The starting design was a nanobody that lay against its target mainly through CDR3, its third binding loop. The target was a 3-oxoacyl-[acyl-carrier protein] reductase from leotiomyceta, in a sequence that may cover just one domain.

Target: MASLEGKVIAVTGAASGIGRAVARECASRNARLALADVQRKQLEEFAKELESEGTEVTATVVDVSDSDSVDRWIGATIDHYGRLDGAANIAGIEGDEKVFLITTRSL

Starting nanobody: QVKLQQSGGGLVQPGGSLRLSCAASESVPNIDSMGWYRQAPGNQRELVATITSDGSTRYADSVKGRFTISRDNAKNTVYLQMNNLEPGDTAVYYCNLRGENDWIDFISYWGQGTQVTVSS

In silico complex, binder last:
């Protein structure tokens, strides 16, 4: 199983569905997470669950249609963790299920 | 970056006491709570105790009456006093700090872990 230890992965749509499953998979590979969703209560509950399992996690209420809000979230994520290695843009996926490839980048 | 530095673990006989400390390397804005978790080999990490910013405490049933969490805000430090230790308390203990800032609604920090071993 490929490890993501030391990597920071941002996940949109993280409170439910595919985004939640992707975040959980990344956590199982020892990634640090930055979670975003519009559903504040569900997002906070999920972040607490991952925290209780030992995952380093942040969560932010973000509407991905608001580009300024997304920019601020990404900036704050990098400020907090010192890096951002990949992103899974799940929010707003229509039609066939899609999962963006996670790649390592230096920032 | 904020680091949580833990100390105070070790080997102790049943019935003994230990005090764990966890200090933040710098001030963390808007702390919601601080806490201690533990993990024995082969088990999931479990909550031991938390203390909120207003001083309210919460304990796992297995440690109530034996463990006391406290904090020193001036030192950015949280403590766990562990009395009447039992072999079942053997685990790696992790401190945790939860908070937020102007840009992030939920932030979780973890210490490096401290081994506590209770053996006869």
């Amino acid at each position: 199983m490929a490890s993501l230890e030391g990597k920071v992965i941002a996940v949109t749509g993280a409170a439910s569905g595919i985004g939640r499953a992707v975040a959980r998979e990344c956590a199982s590979r020892n990634a640090r997470l930055a979670l975003a969703d519009v559903q504040r209560k569900q997002l906070e509950e999920f972040a607490k669950e991952l925290e209780s399992e030992g995952t380093e996690v942040t969560a932010t209420v973000v509407d991905v249609s608001d580009s300024d809000s997304v920019d601020r979230w990404i900036g704050a994520t990098i400020d907090h963790y010192g890096r951002l290695d990949g992103a899974a843009n799940i929010a707003g996926i229509e039609g066939d299920e899609k999962v963006f490839l996670i790649t390592t980048r230096s920032l | 970056q904020v680091k949580l530095q833990q100390s105070g673990g070790g080997l102790v006989q049943p019935g003994g006491s230990l005090r764990l400390s966890c200090a933040a390397s710098e001030s963390v804005p808007n702390i919601d709570s601080m806490g201690w978790y533990r993990q024995a080999p082969g088990n999931q990490r479990e909550l031991v105790a938390t203390i909120t910013s207003d001083g309210s405490t919460r304990y796992a049933d297995s440690v109530k009456g034996r463990f006391t969490i406290s904090r020193d805000n001036a030192k950015n430090t949280v403590y766990l006093q562990m009395n009447n230790l039992e072999p079942g308390d053997t685990a790696v203990y992790y401190c945790n700090l939860r908070g937020e800032n102007d840009w992030i609604d939920f932030i979780s920090y973890w210490g490096q872990g401290t081994q506590v071993t209770v053996s006869s």

All structures and outcomes here were computed, with effects judged by comparing predicted interfaces; nothing was measured. Residues are numbered sequentially along each chain, without an antibody scheme.

CDR3 ran alongside a target strand, pairing backbone to backbone: binder D105 and F106 with target A59, and binder S108 with target V57. On one side, binder N96, R98 and S108 made polar contacts with E51 on a target helix. On the other, binder W103, I104 and Y109 leaned on the helix carrying target A76 and H80. Framework residues Y37, R45 and W110 covered the turn around target S52 and G54. This design was the first reference, the running best against which a candidate was compared.

The first candidate carried N96H, R98D and F106W. N96 had hydrogen-bonded to target E51, R98 had formed a salt bridge with it, and F106 had nestled among target A47, K48, E51 and A59. The model judged the candidate less likely to bind and could not place it reliably. An aspartate facing a glutamate may have been repelled, and tryptophan may have crowded the phenylalanine's site.

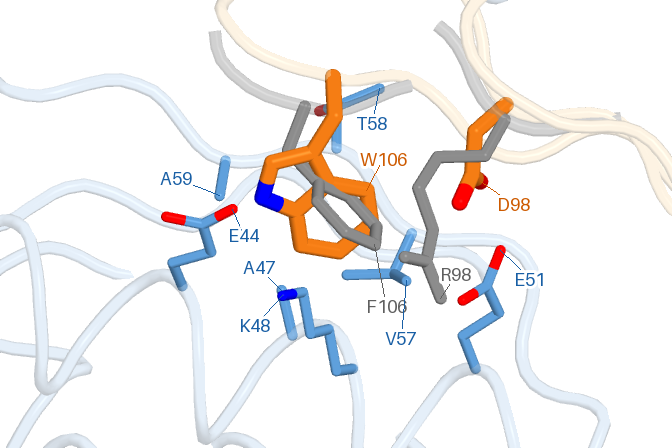
F106W and R98D overlaid on the reference pose near target K48, E51 and A59, with old side chains gray, new ones orange and target residues blue. Only one of the repeated predictions is pictured each time, with dashes for its possible hydrogen bonds; the text counts only contacts that most of the models share.

Next came I104K, I107G and S108W. Both isoleucines had touched target T58, with I104 also reaching target A76 and H80, while S108 had sat against target E51. Predicted binding became far less likely. No dependable arrangement emerged, but removing hydrophobic side chains while forcing a large ring into a serine's space plausibly disrupted the strand pairing.

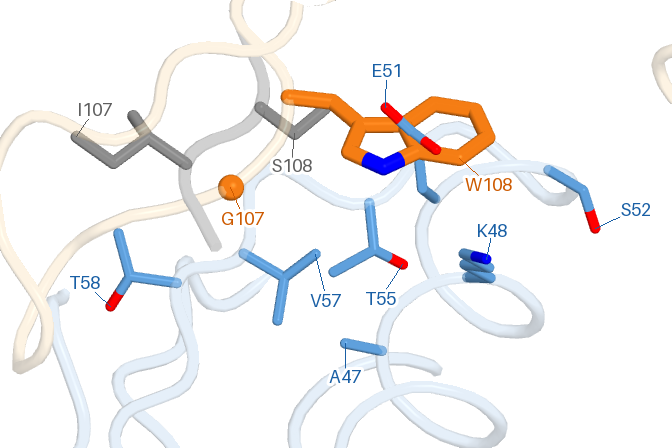
S108W and I107G overlaid on the reference pose near target E51, V57 and T58.

D105N and S108L replaced the aspartate that formed a salt bridge with target R40 and the serine that hydrogen-bonded to target E51. This pair was much less likely to bind, by the model, and its position was uncertain. Asparagine lacks the charge and leucine the hydroxyl for those interactions, though leucine's bulk could equally have been responsible.

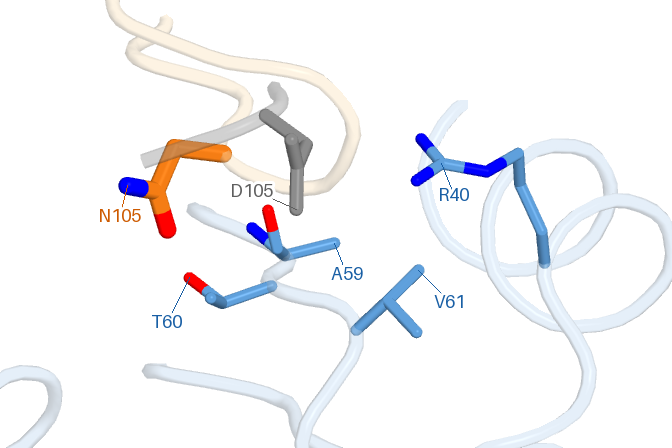
D105N overlaid on the reference pose beside target R40, A59 and V61.

Another candidate combined S33T, R98W and I104V. S33, in CDR1, had no lasting contact, whereas R98 had met target K48 and E51, and I104 target T58, A76 and H80. The computed likelihood of binding fell sharply, leaving no trustworthy complex to inspect. Losing the salt bridge and shortening the isoleucine were both possible causes.

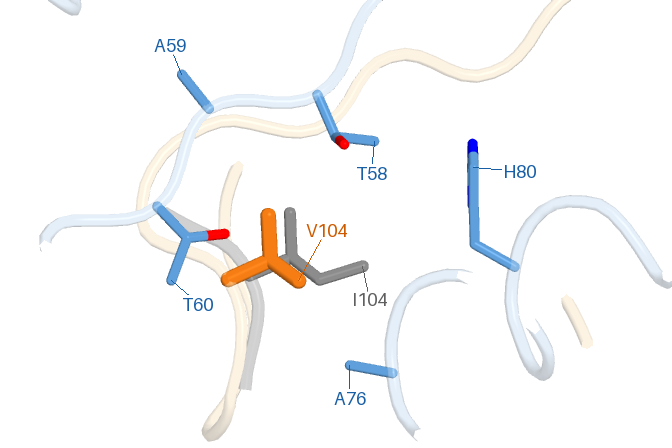
I104V among target T58, A76 and H80.

W103D and D105I were tried together. W103 had rested on target R72 and A76, and D105 had paired with target R40 and hydrogen-bonded to the backbone of target V61. The model found this candidate more likely to bind, and it became the reference. D103 still touched target A76, while I105 kept the backbone bond to target A59 and packed against target R40, E44, A59 and V61. Charged side chains have greasy stems, so this patch may have suited isoleucine better than its charges suggested, although W103D could share the credit.

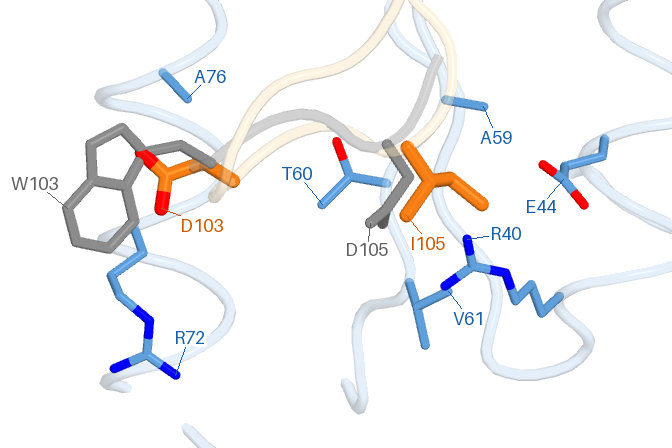
D105I and W103D with target R40, E44, V61, R72 and A76.

On that background came I105V, I107R and Y109E. I105 had occupied the patch by target R40, I107 had touched target T58 and H80, and Y109 had leaned on the same histidine. Binding was predicted to be far less likely. V105 kept the isoleucine's partners and E109 hydrogen-bonded to target H80, but R107 lost target T58, and binder F106 stopped packing against target A59. A looser fit along the strand may have outweighed the new bond.

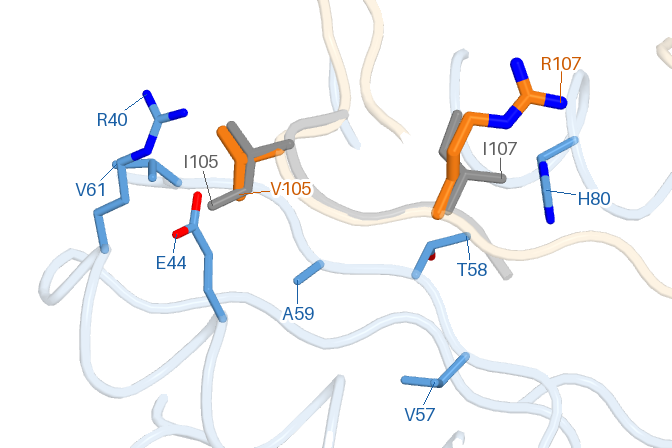
I105V and I107R near target R40, T58, A59 and H80.

I104V, I105T and I107L altered the loop's isoleucines, of which I104 and I107 had flanked target T58 while I105 faced target R40, E44 and V61. By the model, the result was much less likely to bind. V104 only grazed the target, T105 hydrogen-bonded to target A59 but lost the packing, and L107 retained only target H80. The loop seemed to depend on hydrophobic shape that even conservative substitutions could disturb.

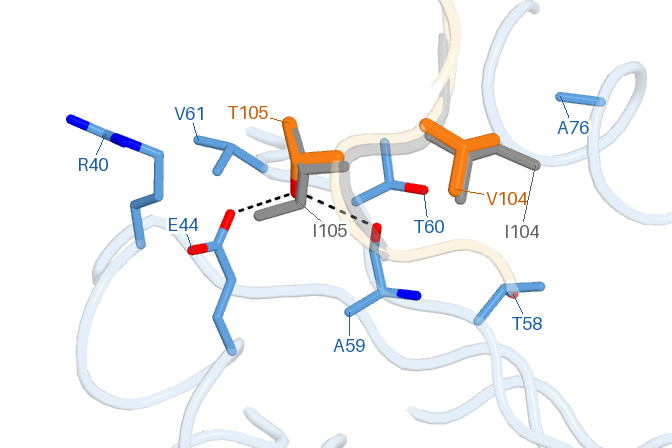
I105T and I104V near target R40, T58, A59 and A76.

R98D and I105R changed the salt-bridge partner of target E51 and the isoleucine lying against target R40. The modelled chance of binding went down. D98 now sat near target E51, and R105 near target R40. Each substitution brought like charges together, so repulsion was a reasonable explanation, along with the lost isoleucine packing.

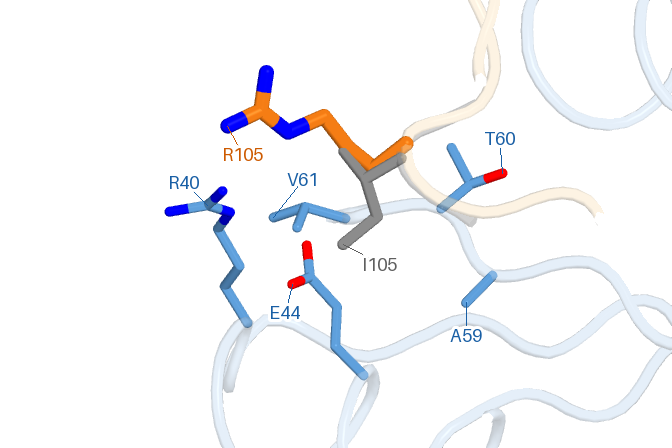
I105R beside target R40, E44 and A59.

The next candidate paired R58N with Y109A. Binder R58, in CDR2, had made no consistent contact, and Y109 had rested on target H80. This one was more likely to bind in the prediction, so both substitutions entered the reference. N58 stayed off the interface and A109 touched target E56, while binder V2 reached target H80 and binder S108 gained a hydrogen bond to target E51. A small resettling may have helped, but neither substitution was tested alone.

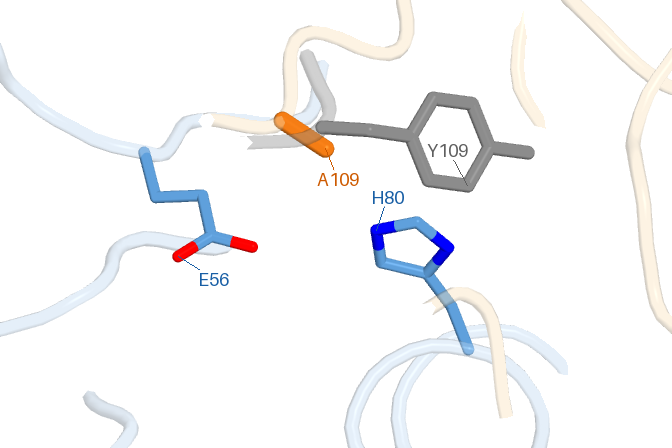
Y109A with target E56 and H80.

G99A, E100R and A109Y followed. G99 and E100 had no stable target partners, and A109 had touched target E56. The model rated the candidate more likely to bind, making it the new reference. The restored tyrosine returned to target H80, and binder Y37, R45 and R98 gained packing against target S52, G54 and K48, respectively. Neither A99 nor R100 made steady contact. Since the previous gain had come with the tyrosine removed, an indirect effect on loop shape or charge was plausible, but the contacts did not settle it.

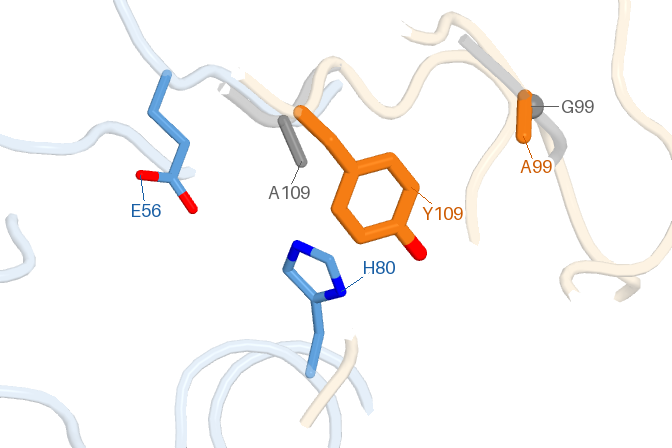
A109Y and G99A, shown with target E56 and H80.

I105Q and Y109F replaced the isoleucine on target R40 and A59 and the tyrosine on target H80. Binding became less likely, according to the model. Q105 hydrogen-bonded to the backbone of target V61 but gave up the isoleucine's packing, while F109 kept the histidine and added target E56. The polar bond may have been a poor exchange for hydrophobic contact.

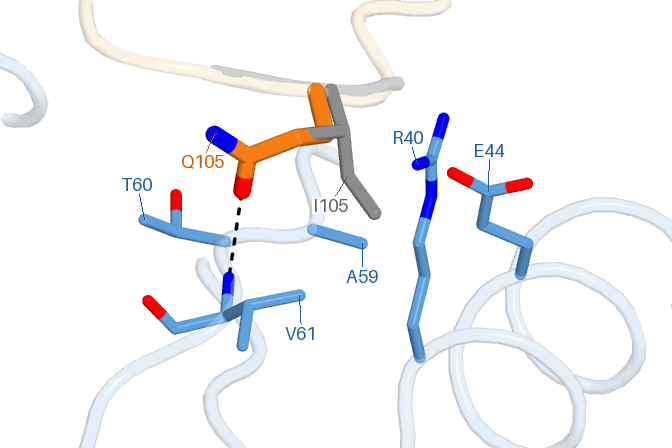
I105Q near target R40, A59 and V61.

Then came R98K, I107T and S108I. R98 had paired with target E51, I107 had covered target T58, and S108 had hydrogen-bonded to the backbone of target T55 and V57. The candidate was far less likely to bind by the model, which found no convincing placement. Isoleucine cannot reproduce serine's side-chain hydrogen bonds and needs more room, making it one suspect among the three substitutions.

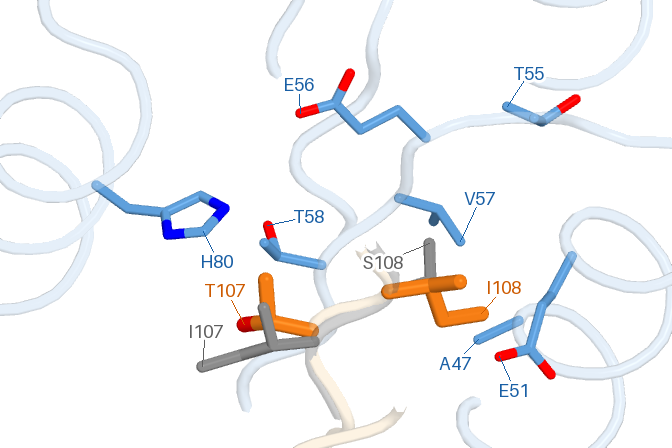
S108I and I107T overlaid on the reference pose near target E51, T55, V57 and T58.

D103N and Y109W changed residues that had touched target A76 and H80, respectively. The predicted likelihood of binding dropped. W109 kept the histidine contact, but N103 merely brushed target T60 and A76. Binder Y37 also left target S52, and binder S108 lost its bond to target T55, suggesting that the disturbance had spread beyond the substituted positions.

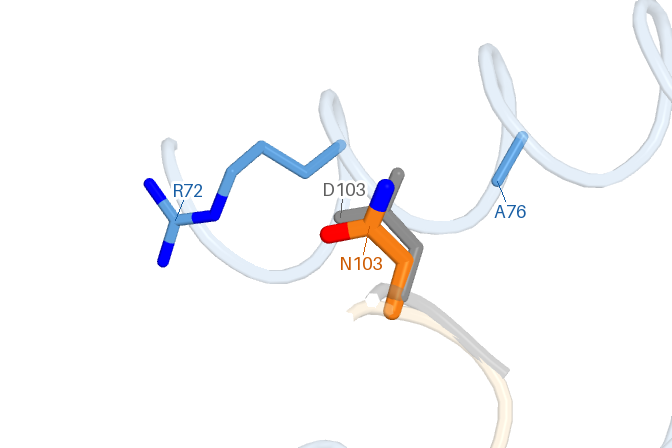
D103N with target R72 and A76.

R98K was next combined with I105F. The arginine had contacted target K48 and E51, and the isoleucine target R40 and A59. The model considered binding much less likely. Yet K98 preserved the salt bridge, and F105 spread across a wider patch that included target L43, E44 and V61. Binder Y37, S108 and W110 all lost interactions around the target's turn, so accommodating the ring, or shortening the arginine, may have cost the fit elsewhere.

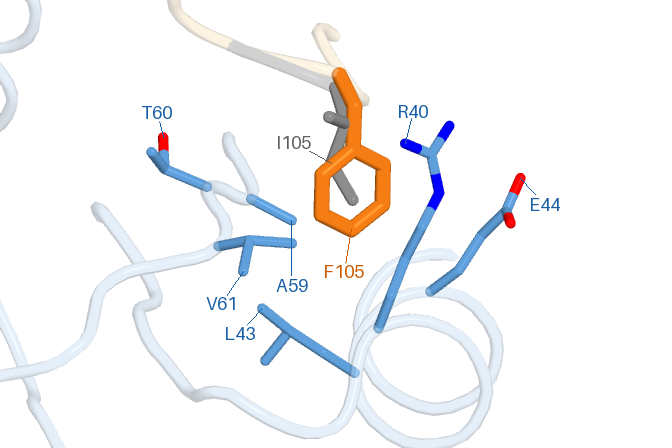
I105F among target R40, L43, E44 and V61.

N96D and I104V altered a hydrogen-bond partner of target E51 and the isoleucine on target T58 and A76. This candidate came out far less likely to bind in the computation, with no well-defined complex. Aspartate would have put a negative charge where an amide could donate a bond to the glutamate, and valine may have weakened the packing as well.

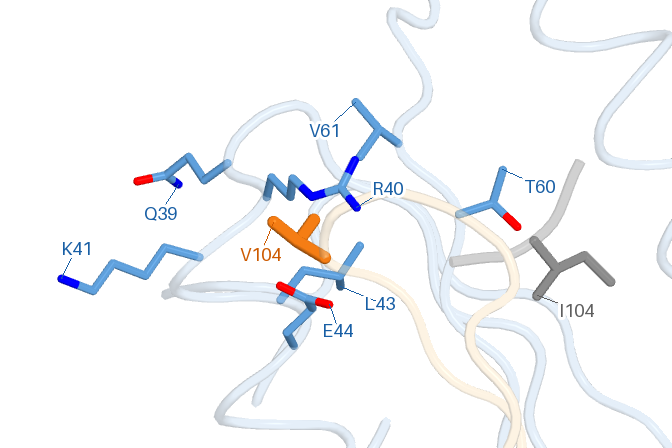
I104V overlaid on the reference pose, with target R40, E44, T60 and V61.

Another candidate introduced V28I, I105P and I107P. V28, in CDR1, had no persistent contact, while I105 had paired with the backbone of target A59 and I107 had touched target T58. Its modelled prospects of binding fell steeply, and it could not be positioned with confidence. Proline restricts the backbone and lacks an amide hydrogen, so two of them probably interfered with strand pairing.

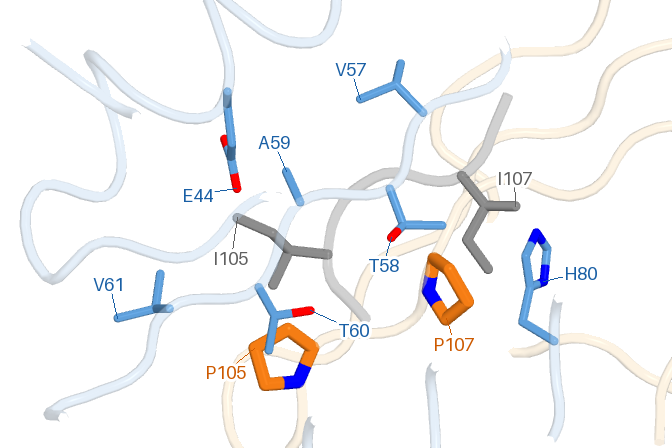
I105P and I107P along target T58, A59 and T60.

I105P was also tried with N101S. N101 had no regular partner, and I105 had lain against target R40 and A59. The model scored this pair as less likely to bind. P105 touched target A59 and T60 but lost the backbone hydrogen bond, and neighbouring F106 lost contact with target E51 and V57. That fitted the idea that backbone pairing helped hold the nearby side chains in place.

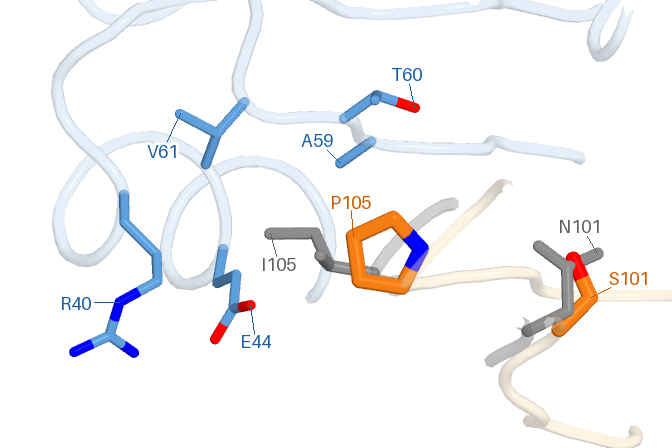
I105P and N101S, shown with target R40, A59 and T60.

R98F and F106L replaced the arginine bridging to target E51 and the ring seated among target A47, K48, E51, V57 and A59. In the prediction, this candidate was far less likely to bind, and its placement could not be trusted. Phenylalanine cannot form the salt bridge, and leucine may have underfilled the space between helix and strand; either could account for the drop.

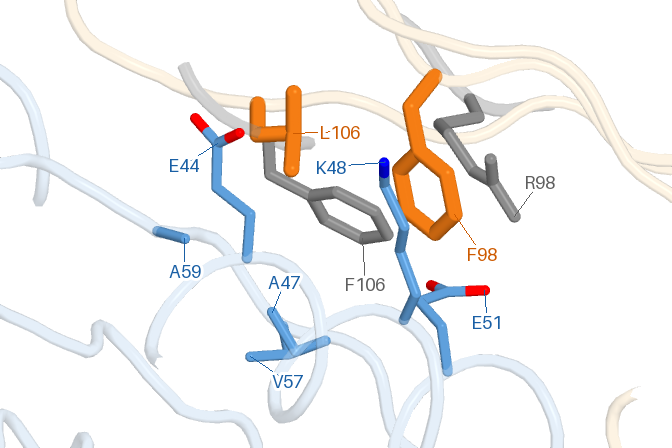
F106L and R98F near target A47, K48, E51, V57 and A59.

I105V and Y109T shortened the isoleucine on target R40 and A59 and the tyrosine on target H80. Binding was less likely, by the model. V105 kept its backbone bond and also touched target E44 and V61, while T109 traded the histidine for a hydrogen bond to target E56. Losses elsewhere may have mattered more, including the bond from binder N96 to target E51 and the packing of binder F106 on target A59.

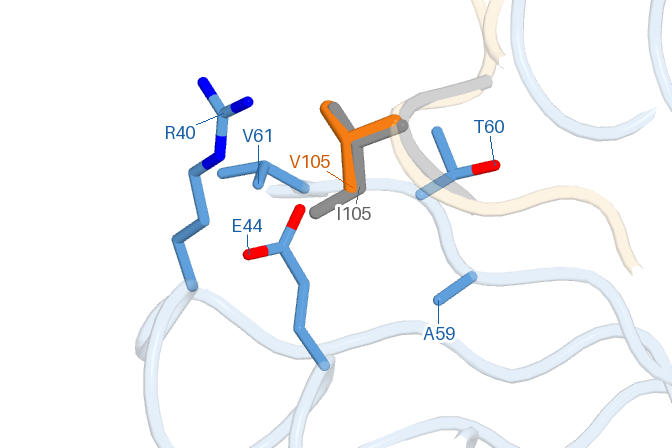
I105V with target R40, E44, A59 and V61.

The best design overall was the candidate that added G99A and E100R and restored Y109, keeping R58N, W103D and D105I from earlier. By the model, it was far more likely to bind than the start, and its interface was predicted with confidence.

Final nanobody: QVKLQQSGGGLVQPGGSLRLSCAASESVPNIDSMGWYRQAPGNQRELVATITSDGSTNYADSVKGRFTISRDNAKNTVYLQMNNLEPGDTAVYYCNLRARNDDIIFISYWGQGTQVTVSS

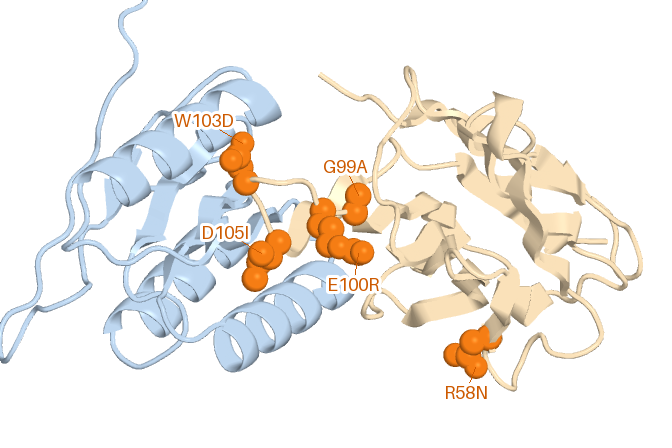
The whole final complex, with the target pale blue, the binder pale orange and the side chains that differ from the start as orange spheres.

For this target, the predictions favored a CDR3 that paired its backbone with target V57 and A59 and packed closely on both sides. That meant isoleucines at binder positions 104 and 107 around target T58, another at 105 against target R40 and A59, and phenylalanine at 106 between helix and strand. Target E51 was best met by binder N96 and R98, a hydrogen-bond donor and a positive charge, with a small serine at 108 bonding to the nearby target backbone. At the edges, binder D103 and Y109 touched target A76 and H80, though alanine at 109 also appeared in an improved candidate, and framework Y37, R45 and W110 covered the turn.

The predictions disfavored candidates with acidic residues facing target E51, bulky side chains at binder position 108, valine at 104 or proline within the paired stretch. At binder position 105, no candidate with a smaller, aromatic, polar or positive replacement matched those with isoleucine. Because substitutions always came in groups, these preferences are inferences, but they suggest that an added contact is worth little if the rest of the loop loses its fit.